Mutating a nanobody against a bacterial nucleotidyl transferase domain

The target was a bacterial polymerase nucleotidyl transferase domain-containing protein, or possibly one domain of it: MKSILKKTLKEVVAKITKHLNPEKIILFGSYAYGKPGEDSDLDLFIVMESDERASKRRIKVSRLFWDRQMPMDFVVKTPSEVSERLAMGDPFVKKIIEKGKILYERKIN

The starting binder was a nanobody (VHH): QVQLVESGGGLVQAGGSLRLSCAASGSIGFILSMGWYRQAPGKQRELVAAITFDGSIEYADSVKGRFTLSRDNAKNTVYLQMNSLKPEDTAVYYCNVDMLDDYWGQGTQVTVSS

Residues are numbered sequentially along each chain, without an antibody numbering scheme. All structures and outcomes described here were predicted by computation, and none was measured.

The site centred on the target's stretch from R85 to K95, where helical segments flank a short loop and M88, P91 and F92 offer a nonpolar surface. Nearby lay the target's strand residues V75 and K77, its loop residue F28, and a patch running from R53 to R58. The nanobody covered M88 with framework residues, met P91 and F92 largely through CDR1 and CDR2, and directed CDR3 toward R53, K77 and R85. The starting design served as the first lead.

Mutant 1. D101→Y, in CDR3, was expected to hurt binding badly. The aspartate had formed a salt bridge with the target's R53 and hydrogen bonds to S55 and the backbone of A54 and S55. With tyrosine, the model found no reliable binding arrangement. A bulky, neutral ring probably could not replace a compact carboxylate that both paired with a charge and accepted several hydrogen bonds.

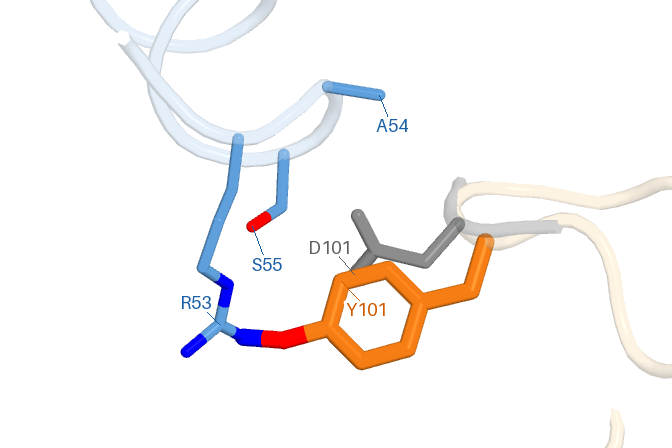
D101→Y beside the target's R53, A54 and S55, with the old side chain gray, the new one orange and target residues blue. Here and below, any dashes link polar atoms that lie close in one sampled model; the discussion ignores those that don't recur across predictions.

Mutant 2. Combining L32→F in CDR1 with A50→T in CDR2 was also expected to hurt severely. L32 had rested against the target's V75 and F92, and A50 against its P91. Both replacements were larger and might have crowded these contacts, but the complex became too uncertain to show which was responsible.

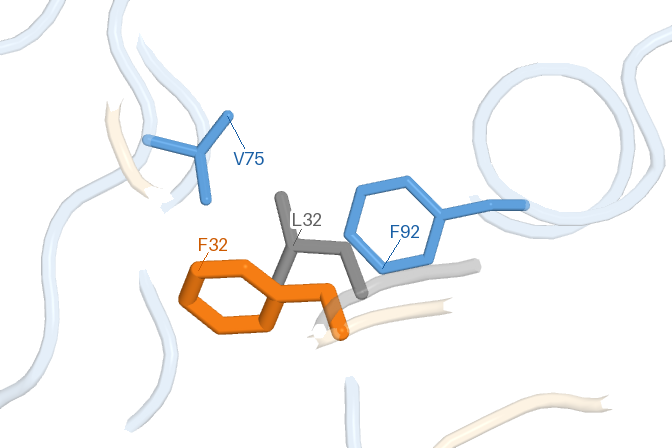
L32→F with the target's V75 and F92.

Mutant 3. For S33→K in CDR1 with D54→Y in CDR2, the prediction was that binding would suffer greatly. S33 had only grazed the target's D90 and F92, while D54 had formed a salt bridge with its K95. Lysine might in principle have paired with D90, but tyrosine could not keep the bridge, and no dependable pose emerged to separate the effects.

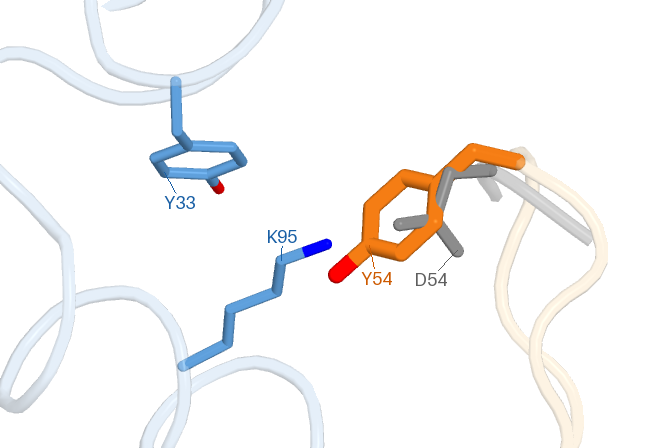
D54→Y, overlaid on the earlier design's pose, with the target's Y33 and K95.

Mutant 4. D54→S together with D101→W was expected to do serious harm. This removed the carboxylates that had paired with the target's K95 and R53, and the nanobody could no longer be placed with confidence. Since tyrosine at 101 had been enough to cause such a loss, tryptophan was a plausible culprit, leaving the cost of the serine unknown.

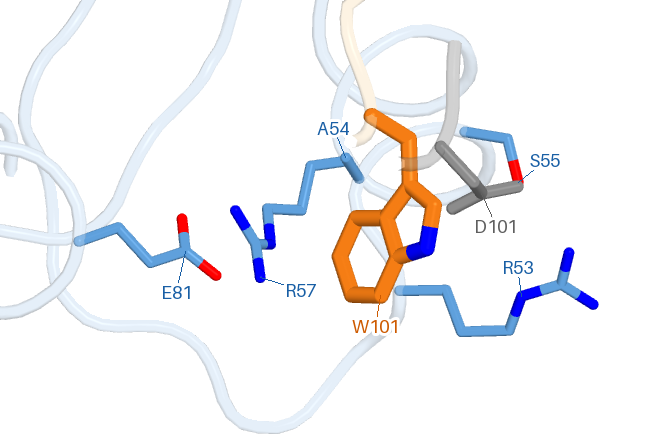
D101→W, overlaid on the earlier design's pose, with the target's R53, A54, S55, R57 and E81.

Mutant 5. D54→E alone was expected to make essentially no difference. Glutamate retained the salt bridge with the target's K95, presumably because the flexible lysine could accommodate an acid one methylene longer. With nothing gained, the current lead kept its aspartate.

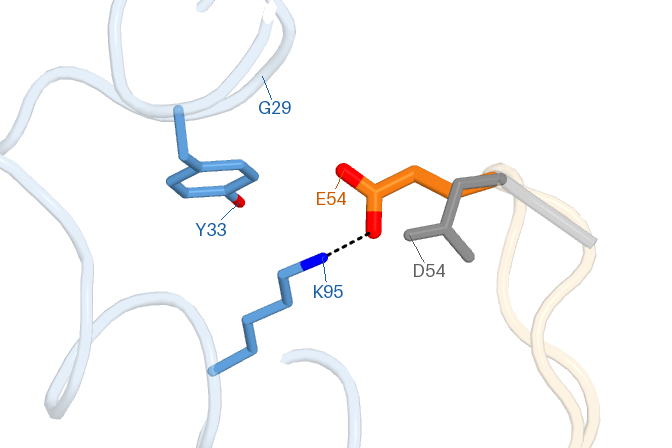
D54→E with the target's G29, Y33 and K95.

Mutant 6. The single mutation S33→D was expected to hurt a great deal. In place of serine's marginal contact, it introduced a negative charge near the target's acidic D90 and nonpolar F92. No trustworthy pose remained, but repulsion and the cost of partly burying a carboxylate were reasonable explanations.

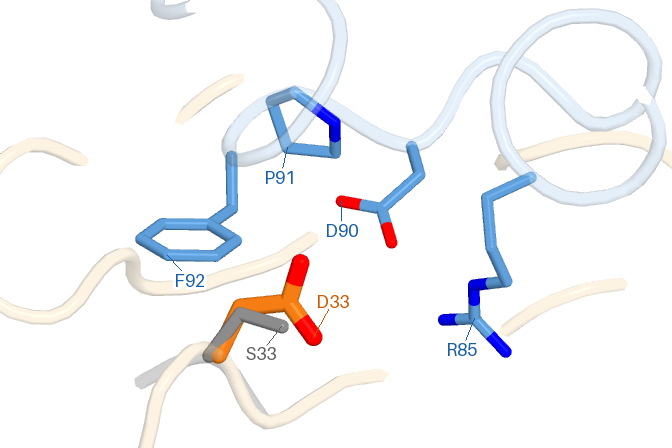
S33→D with the target's R85, D90, P91 and F92.

Mutant 7. F53→W in CDR2, paired with D101→Y, left predicted binding far worse. The binder's F53 had lain against the target's F28 and F92, and the mutant gave no clear pose in which to examine the larger ring. Because D101→Y had been so damaging alone, this said little about tryptophan at 53.

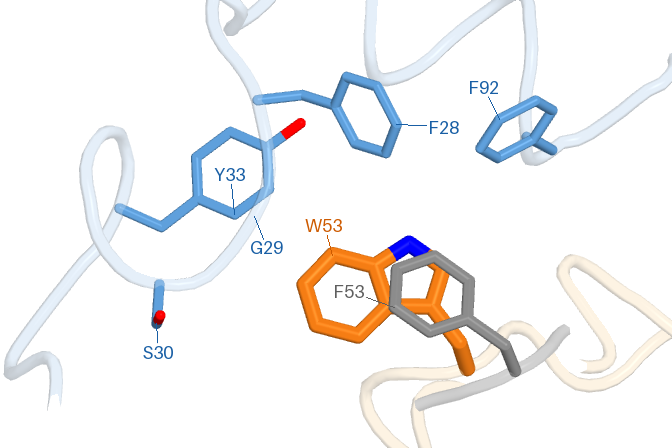
F53→W with the target's F28, G29, S30, Y33 and F92.

Mutant 8. S33→E was expected to hurt heavily. As with aspartate, the light contact with the target's D90 and F92 gave way to an unreliable complex. Lengthening the side chain had not rescued the acid, suggesting that negative charge near D90 was the difficulty.

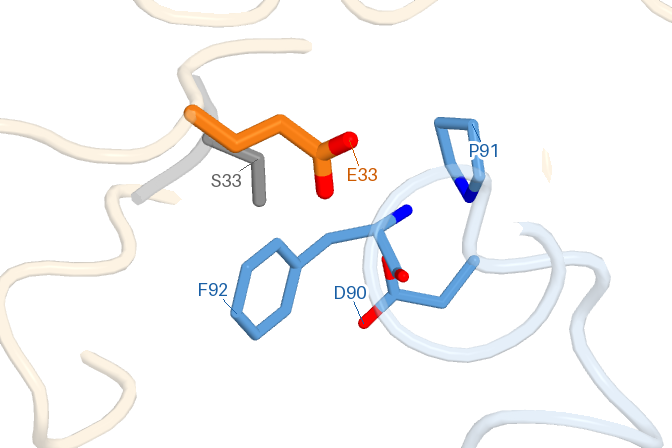
S33→E, overlaid on the earlier design's pose, with the target's D90, P91 and F92.

Mutant 9. On its own, L32→F was expected to weaken binding sharply. Leucine had fitted against the target's V75 and F92, whereas phenylalanine left the nanobody without a convincing placement. Both are hydrophobic, so the ring's size and flat shape were the likely problem. This mutation could therefore have accounted for mutant 2 without any contribution from A50→T.

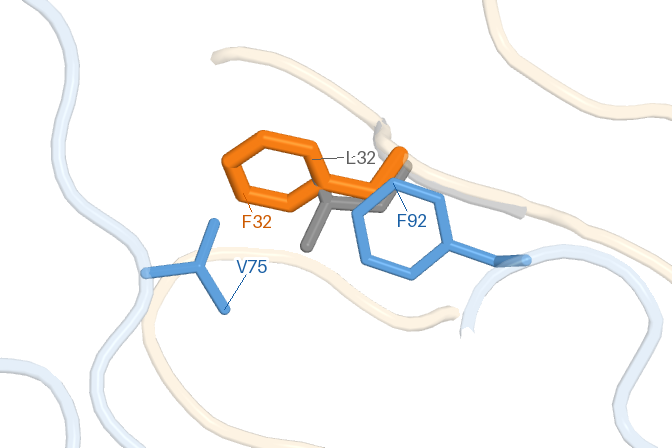
L32→F with the target's V75 and F92.

Mutant 10. With L32→D and D101→N, the expected harm was again large. The first put a charge where leucine had met the target's nonpolar V75 and F92. The second preserved aspartate's shape but removed the charge that paired with the target's R53. Either could have mattered, and the poorly determined complex did not distinguish them.

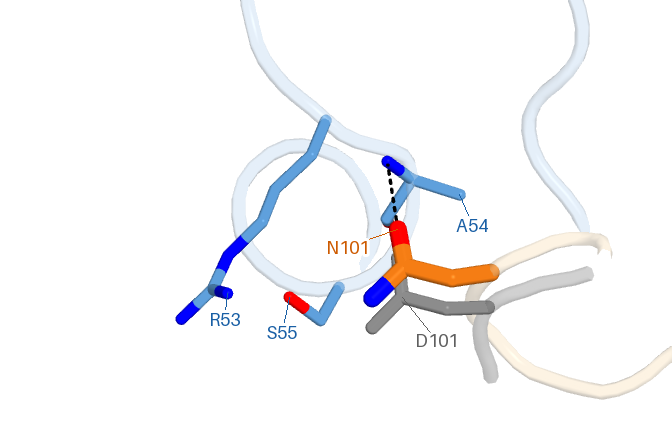
D101→N with the target's R53, A54 and S55.

Mutant 11. E58→M in CDR2 and D102→E in CDR3 were jointly expected to hurt severely. The binder's E58 had leaned on the target's P91, and D102 had formed a salt bridge with its R85. Methionine could in principle cover a proline and glutamate kept the charge, so those contacts did not readily explain why the pose became unreliable.

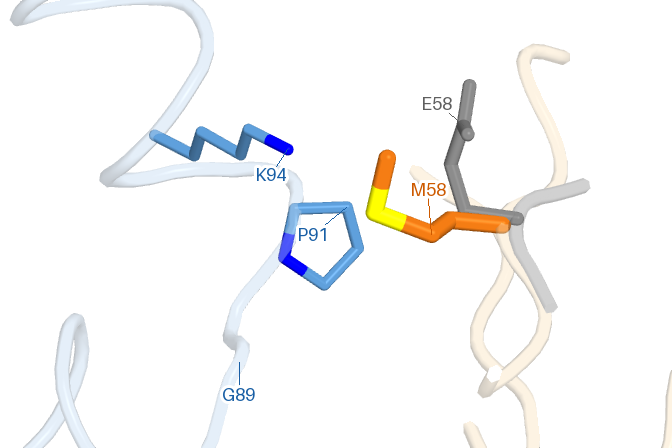
E58→M with the target's G89, P91 and K94.

Mutant 12. D102→E with Y103→F, both in CDR3, produced a steep fall in predicted binding. Y103 had merely brushed the target's R53, yet this conservative pair gave no credible complex. The recurrence of D102→E hinted that the bridge to the target's R85 needed the shorter acid, although that mutation was never tested alone.

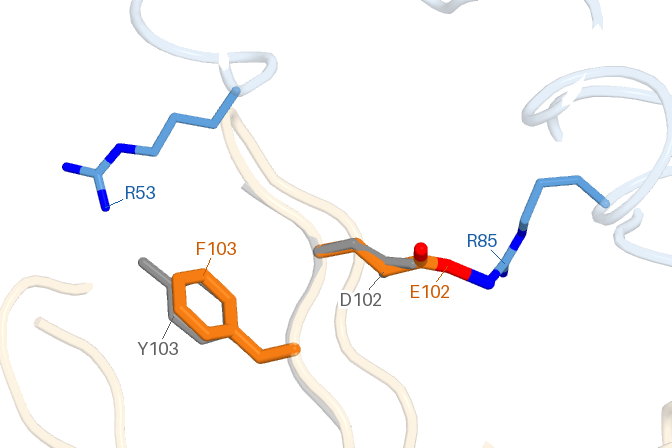
D102→E and Y103→F with the target's R53 and R85.

Mutant 13. D54→N, combined with D98→R in CDR3, was expected to be very harmful. D54 had paired with the target's K95, and D98 with its K77, despite lying close to the target's D90. Neither replacement could keep its salt bridge, and arginine brought positive charge toward K77. Those changes may explain why no reliable arrangement was found.

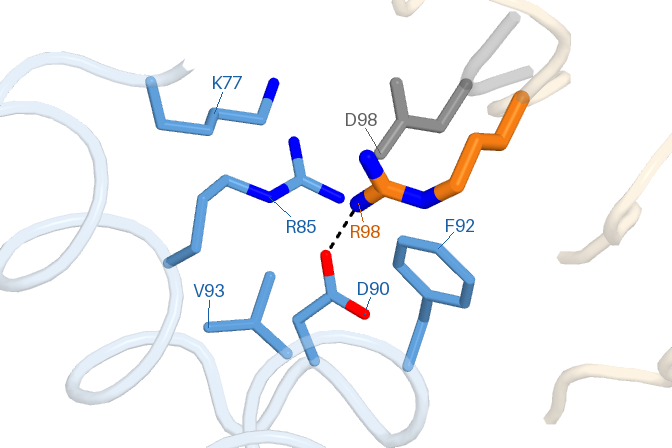
D98→R with the target's K77, R85, D90, F92 and V93.

Mutant 14. The CDR1 pair L32→I and S33→Q was expected to help. Glutamine turned serine's slight contact into a hydrogen bond with the target's D90, plausibly because a neutral amide can donate to a carboxylate that would repel aspartate or glutamate. Isoleucine stayed against the target's F92 but lost V75. The binder's T52 also eased off the target's P91, and D98 lost its bridge to K77. The new hydrogen bond was an attractive explanation, but neither mutation was isolated. Both were carried forward in the current lead.

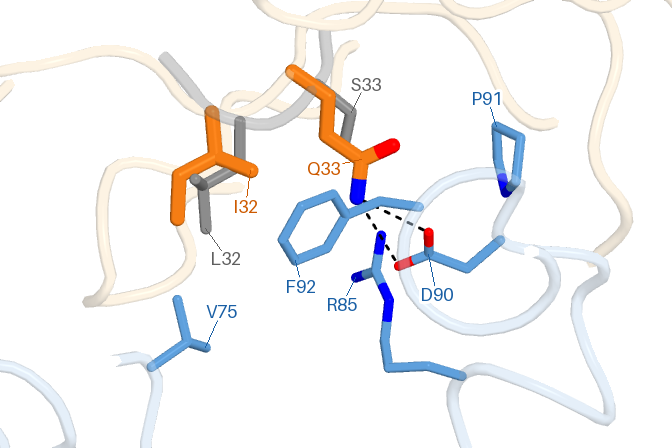
S33→Q and L32→I with the target's V75, R85, D90, P91 and F92.

Mutant 15. Added to that lead, F53→Y was expected to help further. At this stage the phenylalanine was resting on the target's F92 without F28, and tyrosine did the same. Its hydroxyl made no identified hydrogen bond, so the contacts left the gain unexplained. The binder's Y53 was retained.

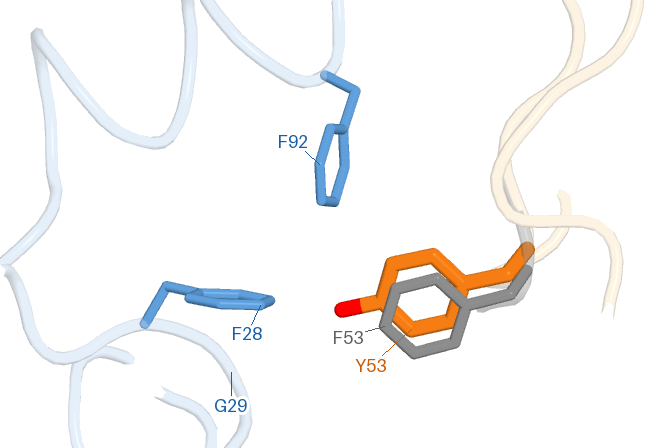
F53→Y with the target's F28, G29 and F92.

Mutant 16. Relative to the current lead, A50→D with D98→R was expected to hurt greatly. D50 kept alanine's contact with the target's P91 but brought a negative charge near its D90. R98 replaced the old repulsion from D90 with a salt bridge and lay against F92, yet it also approached the target's positive K77 and R85. The new repulsions probably outweighed the bridge, though the harm could not be divided between the mutations.

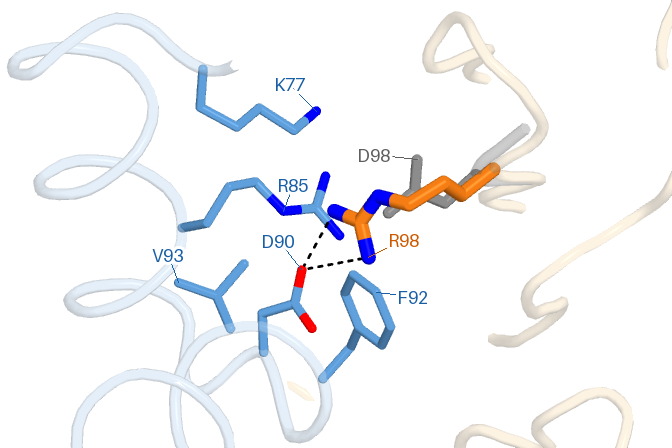
D98→R with the target's K77, R85, D90, F92 and V93.

Mutant 17. T52→I in CDR2 together with L100→A in CDR3 was expected to help. Threonine had been only skimming the target's P91 and F92, whereas isoleucine settled against both, as suits a larger, wholly nonpolar side chain. Alanine kept leucine's contact with the target's S55 and gave up that with its R58. Elsewhere, the binder's Y53 reached the target's F28 and D98 recovered its bridge to K77. Better hydrophobic packing may have contributed, but the gain belonged to the pair, and both entered the current lead.

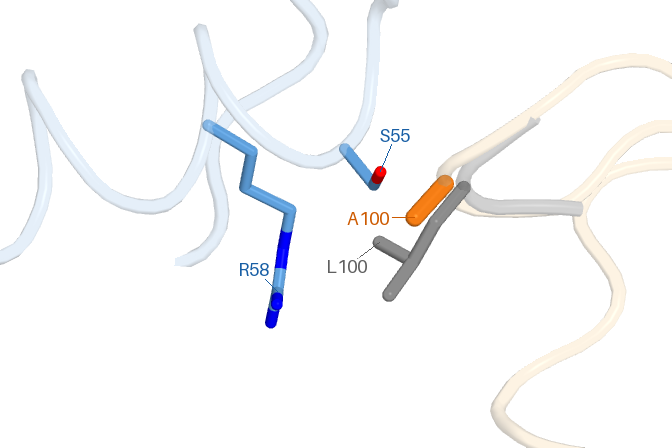
L100→A with the target's S55 and R58.

Mutant 18. D98→Y and A100→T, both in CDR3, were expected to hurt, though less than the earlier losses. Tyrosine exchanged the salt bridge with the target's K77 for a hydrogen bond and lay against K77 and F92, while threonine touched the target's R58 as well as S55. The binder's Q33 gained contact with P91 and a hydrogen bond to the F92 backbone, and its Y37 bonded to D90. However, its Y53 left the target's F28, and D101 no longer lay as closely against the target's R53. The added contacts apparently did not compensate, and neither mutation was kept.

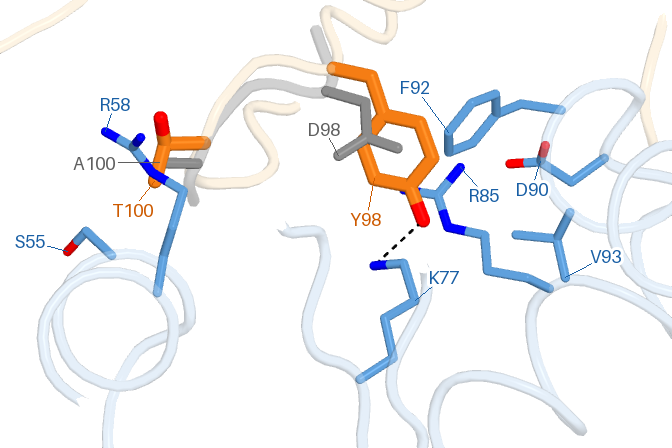
D98→Y and A100→T with the target's S55, R58, K77, R85, D90, F92 and V93.

The best design overall was mutant 17, carrying L32→I, S33→Q, T52→I, F53→Y and L100→A. Its predicted binding was far better than that of the starting nanobody, and its interface was modelled with confidence, with I32 touching both V75 and F92 of the target.

Final sequence: QVQLVESGGGLVQAGGSLRLSCAASGSIGFIIQMGWYRQAPGKQRELVAAIIYDGSIEYADSVKGRFTLSRDNAKNTVYLQMNSLKPEDTAVYYCNVDMADDYWGQGTQVTVSS

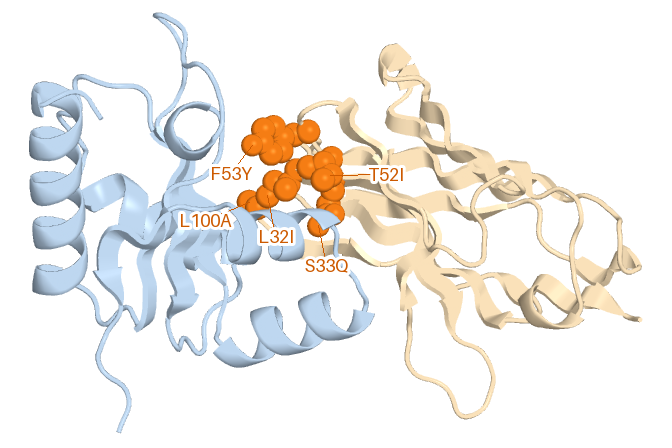
The whole final complex, with the target pale blue, the binder pale orange and the side chains that differ from the start as orange spheres.

Against this target, the predictions favored a close-fitting nonpolar core surrounded by well-placed acids. Over the target's V75, P91 and F92, they favored aliphatic side chains at binder positions 32 and 52 and a small alanine at 50, with tyrosine at 53 reaching F28 and F92. Neutral glutamine at binder position 33 suited the target's D90. The untested framework residues Y37, R45, L47 and W104 covered the target's M88, with L47 bonding to its backbone, while the binder's Y37 and N96 hydrogen-bonded to R85.

The favored designs kept the binder's D101 against the target's R53, A54 and S55, D102 against R85, D98 against K77, and an acid at 54 against K95, where aspartate and glutamate served about equally. D101 had the most direct support, and alanine was sufficient beside it at 100. The clearest substitutions to avoid, each predicted to be very damaging alone, were phenylalanine at 32, either acid at 33 and tyrosine at 101. Aspartate at 50, arginine or tyrosine at 98 and glutamate at 102 were disfavored less certainly, having been tried only alongside other mutations.